# A nanobody against the Fe/S biogenesis protein NfuA

The target is NfuA from Tautonia, a protein involved in iron-sulfur cluster biogenesis. The sequence used here may be a single domain of it.

Target sequence: MSQPDPCTSSGPGPDLRARIEEVLDQSVRPELRADGGDVELVGIDDDCIVQIRLSGACQGCSSAAIALTFQIEATVKDRIPEVRFLEPVP

Starting nanobody: QVQLVETGGGSVQAGDSLTLSCAASERIDSLNFTGWYRQVPGKEREPVAALDHKTGRENYADSVEGRFTISRDNAKNTMYLRMSSLKPEDTAVYYCAAFKFESLTDMYEYWGQGTQVTVSS

This is the structural model for those sequences.
């Protein structure tokens, strides 16, 4: 395994979405909103891959979306190591 | 100011392999992320592969997953894209890019001038 398996074999725990929302609200959304952007938590799959949607500043700029997603991912994983990675969706 | 120079492009046949190089004017590990993008004339530039320099995480477009590999050599200040099992639809101008974040929304982008890859059937 390239990293610890933070999800149980039955998928993410029931609190995972709420914990991710809290990290986004505390550590991500304030900076994004100050610059006219935002992030939506779209879903979490059975492998603890988290789907997000970026809006505002990078909505039309696909070249930056992966880089920003990696930066948000680092912030989330620092607080919630169970998360495998984040994935941007349209 | 970071300068990026791509090399290694060329014409190959379907099924061949090709490795692109991207030399950086500053240390690659001082950048947050680097990546490869490609553009077909008349279409938007699309992401191909990306590398998080802090964690080593790699990300690939679905169309190249399993065929392309991004890597780096910090001693040579160079990033690579190894492309195998090339298809005619991989024909494009390939760009190396680097990203440095001062905050989540204060990001600097650096781009190379591109290198042409042409895959004939």

The site is mostly helical, covering Ser27, Glu31, Leu32 and most of the stretch from Ser63 to Lys77, with Arg84, Phe85 and Leu86 alongside. All structures and outcomes here are computed, and none has been checked by experiment.

Numbering is sequential along each chain, not an antibody scheme. Replacements are always in the binder, and three-letter names refer to the target unless marked as the binder's. The starting design has no reliable modelled position on the target.

## The binder's CDR loops

What happens in round 1, which changes aspartate 52 to tyrosine in CDR2 and leucine 104 to arginine in CDR3? Neither original residue has contacts that can be trusted.

The variant is predicted to bind more weakly, and the starting design stays. Its placement is also uncertain, so no contact explains the result.

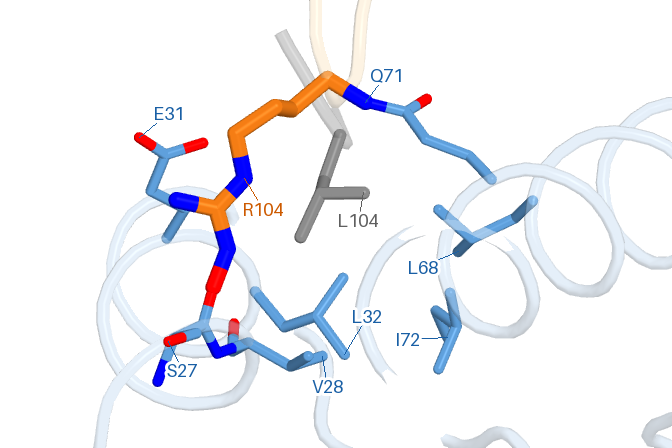
Leucine 104 to arginine near the target's Glu31, Leu32 and Ile72, with the old side chain gray, the new one orange and target residues blue. In every panel, a dashed line is a polar contact in that particular model; the text counts only contacts that most of the models share.

Round 2 changes phenylalanine 33 to leucine in CDR1, glutamate 58 to aspartate in CDR2 and leucine 104 to isoleucine, again with no dependable contacts to start from. How does it compare?

It comes out ahead in the prediction and becomes the best design so far. A defined complex appears, with the binder's Leu33 against Ala67 and Phe70. Its Ile104 nestles among Val28, Glu31, Leu32, Gln71, Ile72 and Thr75, and hydrogen-bonds to Glu31 through its backbone. Its Asp58 makes no lasting contact. A better nonpolar fit is a plausible reason, though no single replacement can be credited.

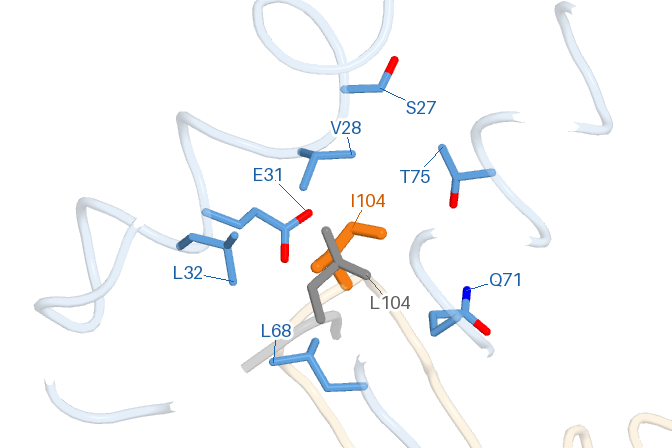
Leucine 104 to isoleucine beside Val28, Glu31, Leu32 and Gln71.

## The target's helices and nearby loop

Round 3 takes phenylalanine 101 to glutamate and aspartate 106 to glycine, both in CDR3. The ring rests on Ala67 and Gln71, while the aspartate only grazes Glu31. What follows?

The calculation strongly disfavors the pair, and the binder loses its defined placement. A charge may suit the surface around Ala67 poorly, and glycine may loosen the loop.

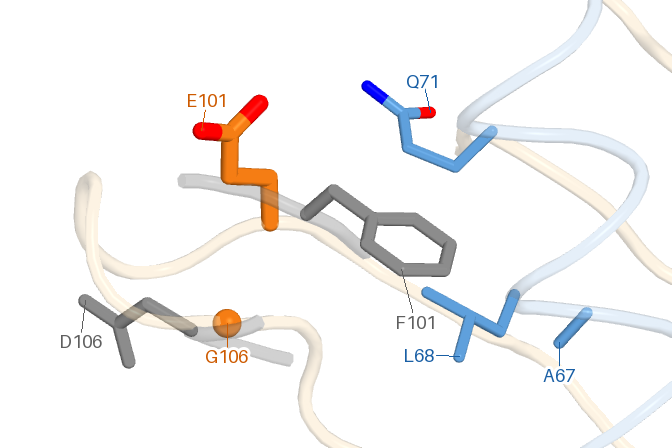
Phenylalanine 101 to glutamate and aspartate 106 to glycine, laid onto the earlier pose near Ala67, Leu68 and Gln71.

What of round 4, with leucine 33 to valine, arginine 57 to lysine and aspartate 106 to arginine? The leucine touches Ala67 and Phe70, and the aspartate is at the edge of Glu31. The CDR2 arginine lies against Phe70, Glu73 and Phe85 and forms a salt bridge with Glu73.

Predicted binding is about the same, so the round 2 design stays. Valine keeps leucine's partners, lysine keeps only the salt bridge, and the new arginine finds no regular partner. Elsewhere, gains at Ala64, Ile66 and Leu68 may offset losses at Glu31 and Asp78.

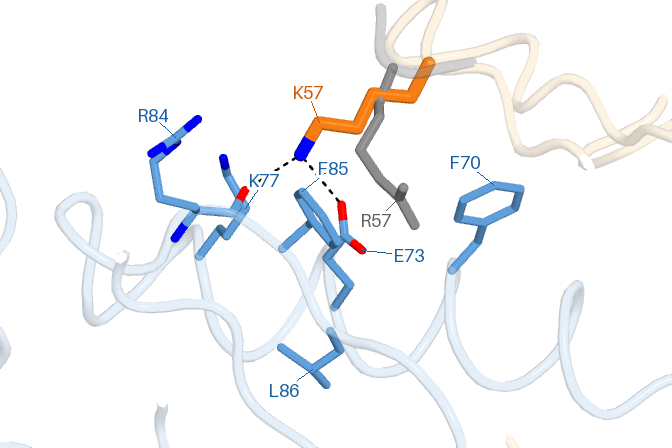
Arginine 57 to lysine near Phe70, Glu73 and Phe85.

Round 5 changes phenylalanine 101 to tyrosine and isoleucine 104 to valine. The first touches Ala67 and Gln71, and the second fills the patch around Leu32 and Ile72. How do these close relatives fare?

The variant is expected to be a much weaker binder, and the model cannot place it reliably. Valine may underfill the patch, or the added hydroxyl may be hard to accommodate.

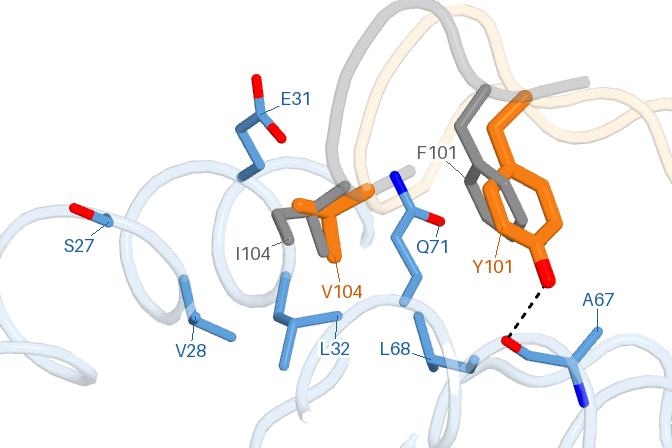
Phenylalanine 101 to tyrosine and isoleucine 104 to valine, with Val28, Leu32, Ala67 and Gln71.

In round 6, the replacements are asparagine 32 to tyrosine, aspartate 52 to serine and phenylalanine 99 to alanine. The old residues respectively brush Gln71, lie against Phe70 and cover Ala67. What is the effect?

Together they are predicted to diminish binding sharply, leaving no trustworthy complex. With all three loops altered, the cause cannot be assigned.

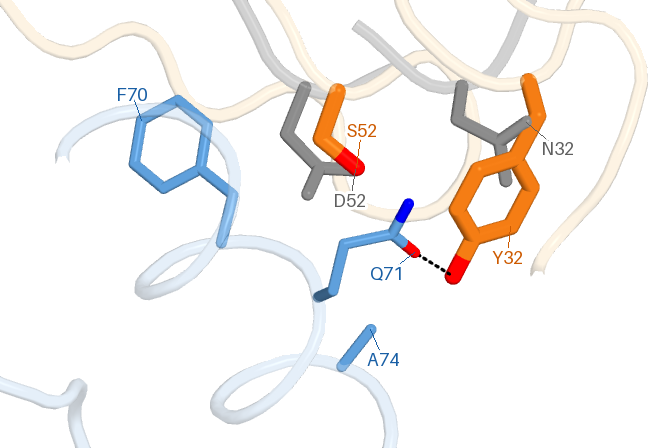
Aspartate 52 to serine and asparagine 32 to tyrosine near Phe70, Gln71 and Ala74.

## CDR3 and its neighbors

Glutamate 102 has no persistent contact with the target. What does round 7 do by changing only glutamate 102 to proline?

It falls far behind in the prediction, with no settled placement. Lost contacts cannot explain this. Proline restricts the backbone, which may not suit the loop in this particular design.

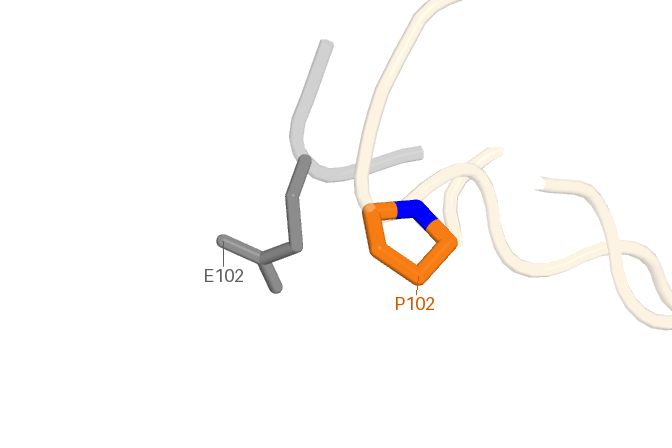
Glutamate 102 to proline, with no target residue close enough to be drawn.

Round 8 pairs isoleucine 104 to valine with threonine 105 to serine. Next to the isoleucine's nonpolar patch, the threonine touches Glu31, Leu32 and Asp35 and hydrogen-bonds to both acids. What does removing a methyl group from each do?

The result is predicted to bind far more weakly and cannot be placed with confidence. Both variants with valine here fare badly, hinting that the patch needs isoleucine's reach, although valine is never tested alone.

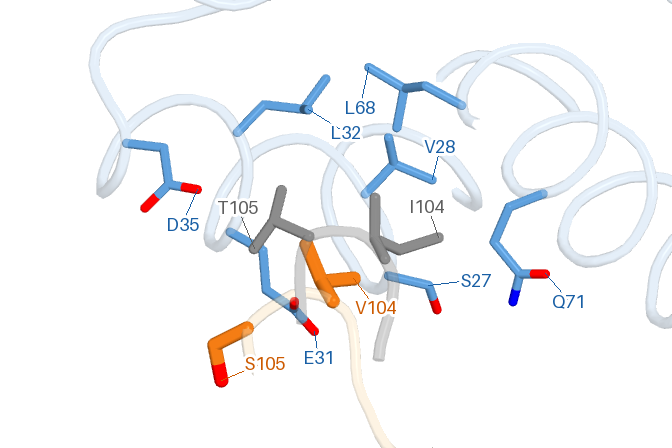
Isoleucine 104 to valine and threonine 105 to serine, laid onto the earlier pose by Glu31, Leu32 and Asp35.

How does round 9 go, with phenylalanine 99 to alanine and methionine 107 to proline? These residues lie against Ala67 and Ala64, respectively.

The calculation disfavors it, and its position on the target is uncertain. Alanine gives up the ring without offering a polar bond, and proline may distort the loop. Either could be responsible.

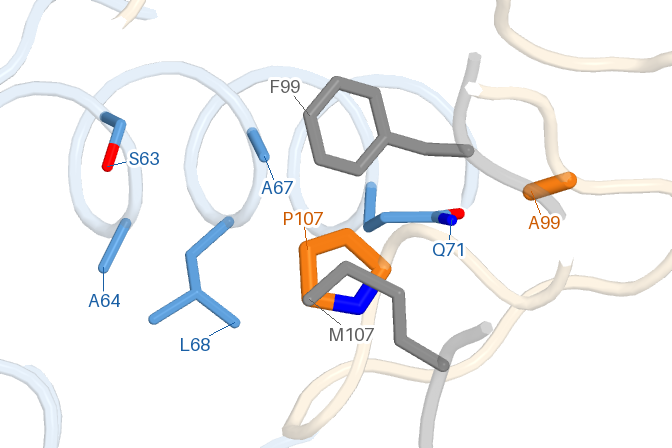
Methionine 107 to proline and phenylalanine 99 to alanine near Ala64, Ala67 and Leu68.

Round 10 combines alanine 50 to threonine, aspartate 52 to asparagine and isoleucine 104 to tyrosine. The alanine skims Ile66, the aspartate meets Phe70, and the isoleucine sits by Leu32 and Ile72. What is the result?

A much weaker binder is expected, with no dependable complex. Tyrosine may be too bulky for the patch, but the CDR2 replacements could also contribute.

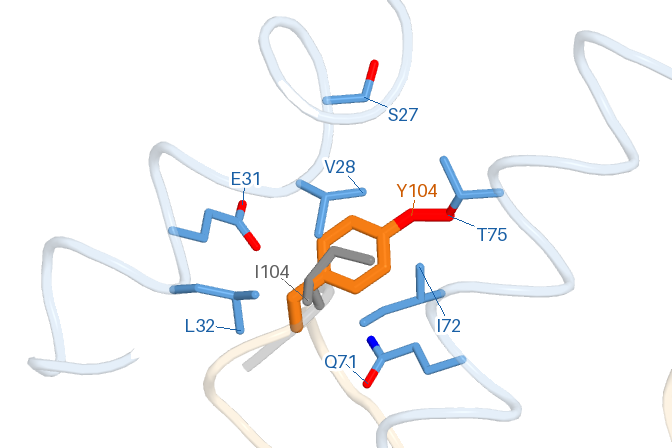
Isoleucine 104 to tyrosine among Val28, Leu32, Ile72 and Thr75.

## Around the target's Phe70 and Gln71

Round 11 changes just aspartate 52 to serine, at a position touching Phe70. How does it compare with the round 2 design?

This replacement is predicted to boost binding and is carried forward. Serine still touches Phe70, and a small neutral group probably sits more comfortably than a carboxylate beside that ring. The binder's Asn32 gains a hydrogen bond to Gln71, and contacts form with Leu68 and Lys77, although polar links to Glu31, Ser63 and Asp78 are lost. The round 6 loss therefore probably involved its other replacements.

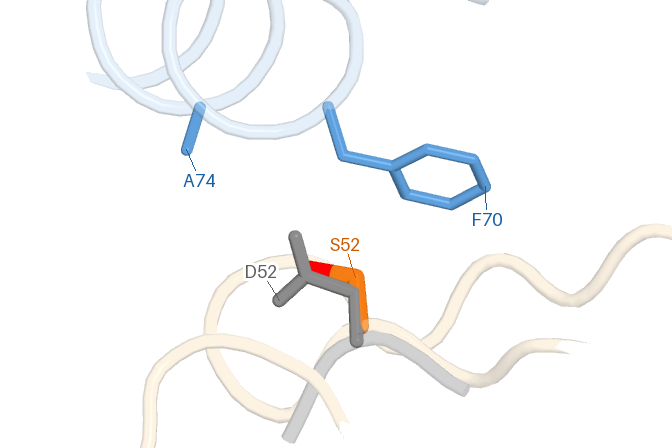
Aspartate 52 to serine beside Phe70 and Ala74.

What about asparagine 32 to lysine together with methionine 107 to tyrosine, in round 12? The asparagine now hydrogen-bonds to Gln71, and the methionine rests against Ala64.

The pair comes out far behind in the prediction. Each new side chain only grazes the old partner, and the contacts with Leu68 and Lys77 disappear. Losing the hydrogen bond and the flexible methionine's fit may both matter.

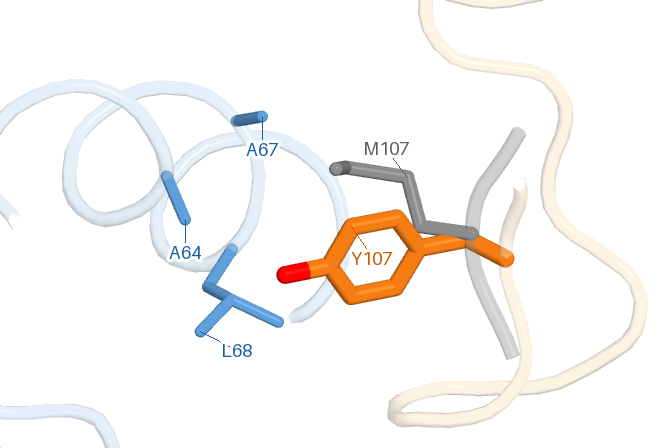
Methionine 107 to tyrosine near Ala64, Ala67 and Leu68.

Round 13 brings threonine 34 to methionine, glutamate 102 to proline and methionine 107 to tyrosine. Of the old residues, only the methionine has a steady partner, Ala64. How does the combination do?

It is predicted to bind much more weakly and has no reliable placement. Tyrosine 107 again accompanies a large loss, but the three effects cannot be separated.

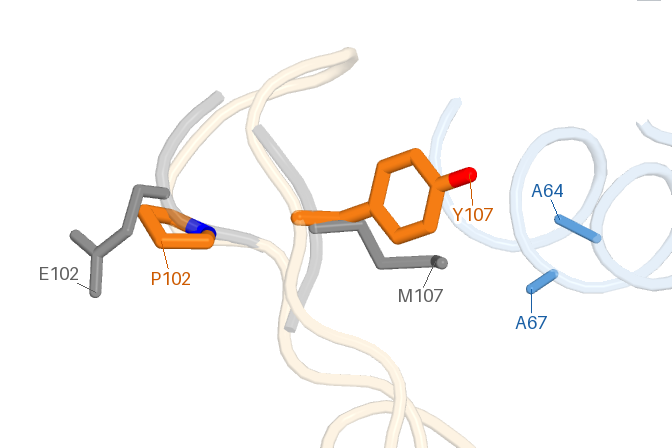
Methionine 107 to tyrosine and glutamate 102 to proline, with Ala64 and Ala67.

In round 14, phenylalanine 99 to serine is paired with glutamate 102 to proline. The ring covers Ala67, and the glutamate still lacks a regular partner. What happens?

The calculation favors this pair, making it the best design so far. The binder shifts on the target, with its Ser99 hydrogen-bonding to Gln71 and its Pro102 lying against Ala74 and Thr75. The binder's Leu33 also reaches Gln71 and its Thr55 hydrogen-bonds to Glu73, while some contacts with Ser63, Glu73 and Ala74 go.

Proline's value evidently depends on its surroundings, given rounds 7 and 13. Serine 99 may allow a shift that brings proline onto the helix, but it is never tested alone.

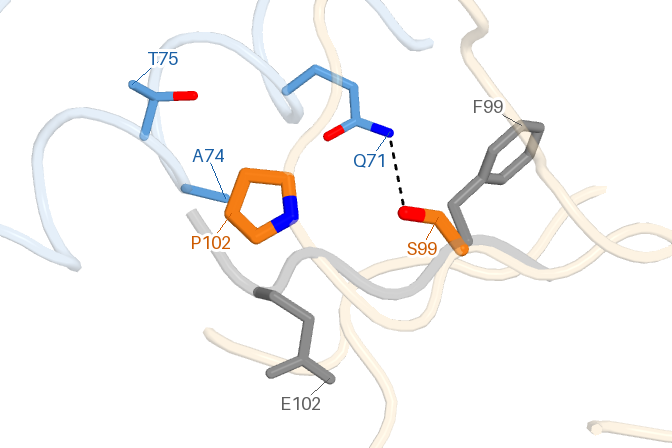
Phenylalanine 99 to serine and glutamate 102 to proline near Gln71, Ala74 and Thr75, with the old binder laid onto the new pose.

## CDR2 and CDR3 along the helix

Histidine 53 in CDR2 makes no sustained contact with the target. What does histidine 53 to arginine do in round 15?

It is predicted to diminish binding greatly, and the complex becomes uncertain. The contacts offer no explanation, though the histidine may help shape its loop.

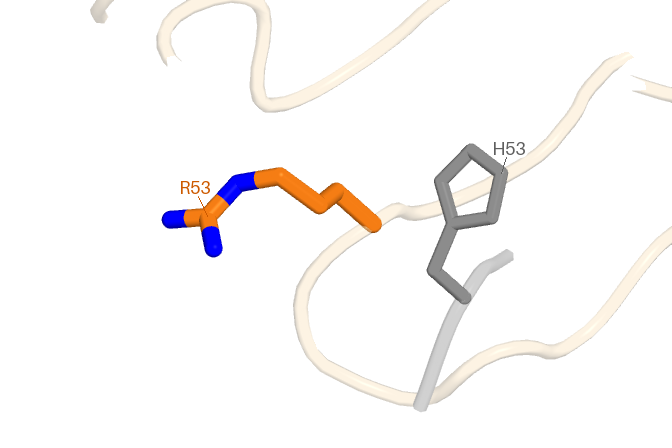
Histidine 53 to arginine, with no target residue near enough to be drawn.

Serine 103 hydrogen-bonds to Gln71 through its backbone. How does round 16, serine 103 to asparagine, turn out?

The variant is expected to be a weaker binder. The backbone bond survives and the binder's Phe101 adds another to Gln71, but its Leu33 loses Ala67. The larger side chain may nudge the binder out of its fit.

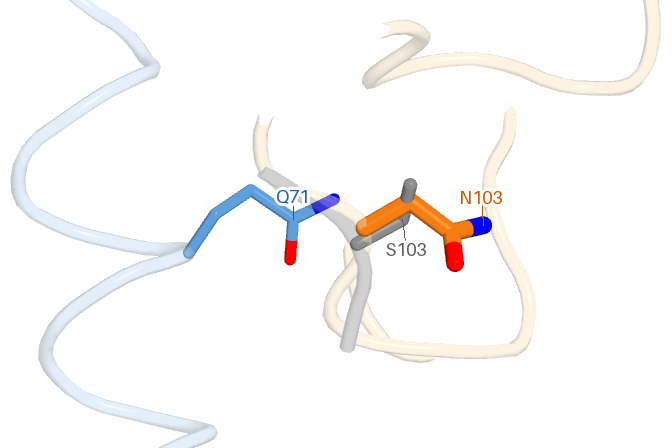
Serine 103 to asparagine beside Gln71.

Round 17 changes asparagine 59 to leucine and serine 99 to asparagine. The CDR2 asparagine touches Ile66 and Phe70 and hydrogen-bonds to the Ile66 backbone, while the serine bonds to Gln71. What is the outcome?

The pair is strongly disfavored by the calculation, and no reliable complex remains. Leucine's side chain cannot make the bond to Ile66, and asparagine may be a poor geometric match at position 99. Either may account for the loss.

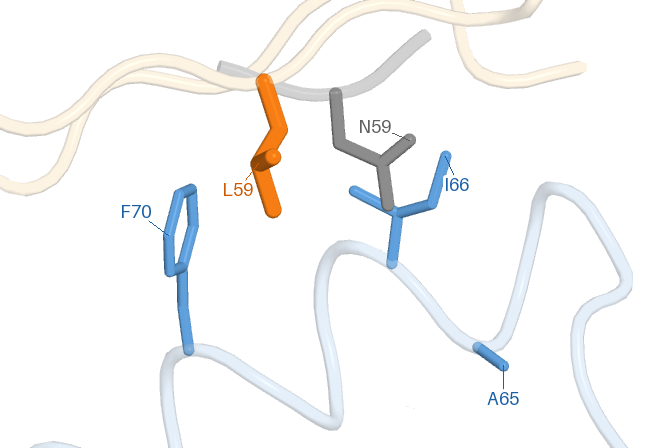
Asparagine 59 to leucine near Ala65, Ile66 and Phe70.

## The whole interface

The round 14 design is the best overall. It is predicted to bind far more tightly than the start, with moderate confidence in its interface. It carries the binder residues Leu33, Ser52, Asp58, Ser99, Pro102 and Ile104.

Final nanobody: QVQLVETGGGSVQAGDSLTLSCAASERIDSLNLTGWYRQVPGKEREPVAALSHKTGRDNYADSVEGRFTISRDNAKNTMYLRMSSLKPEDTAVYYCAASKFPSITDMYEYWGQGTQVTVSS

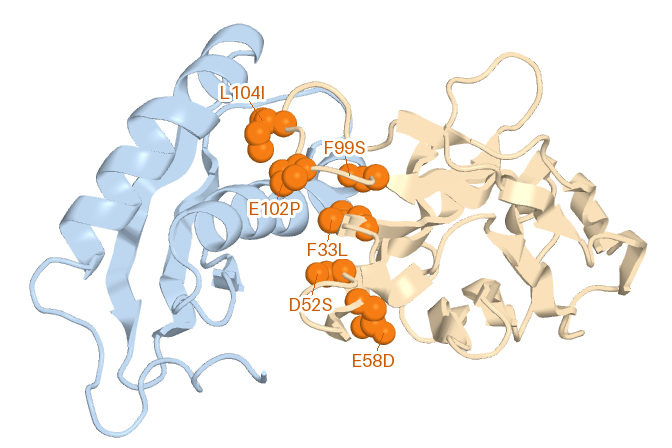
The final complex, with the target pale blue, the binder pale orange and the side chains that differ from the start as orange spheres.

The predictions favor a binder that covers the target's Ile66, Ala67 and Phe70 with modest, uncharged side chains, such as leucine 33, alanine 50 and serine 52. Gln71 is the polar hub, taking hydrogen bonds from the binder's Asn32 and Ser99 and from its backbone at 103 and 107. Isoleucine 104 suits the patch at Leu32 and Ile72, and flexible methionine 107 lies over Ala67 and Leu68. A positive charge at 57 pairs with Glu73, and asparagine 59 bonds to the Ile66 backbone. Proline 102 covers Ala74 and Thr75, but is favored only in the design that also has serines at 52 and 99.

Single replacements argue against aspartate at 52, arginine at 53 and asparagine at 103. Combined replacements suggest, less firmly, avoiding valine or tyrosine at 104, tyrosine or proline at 107, and glutamate or tyrosine at 101.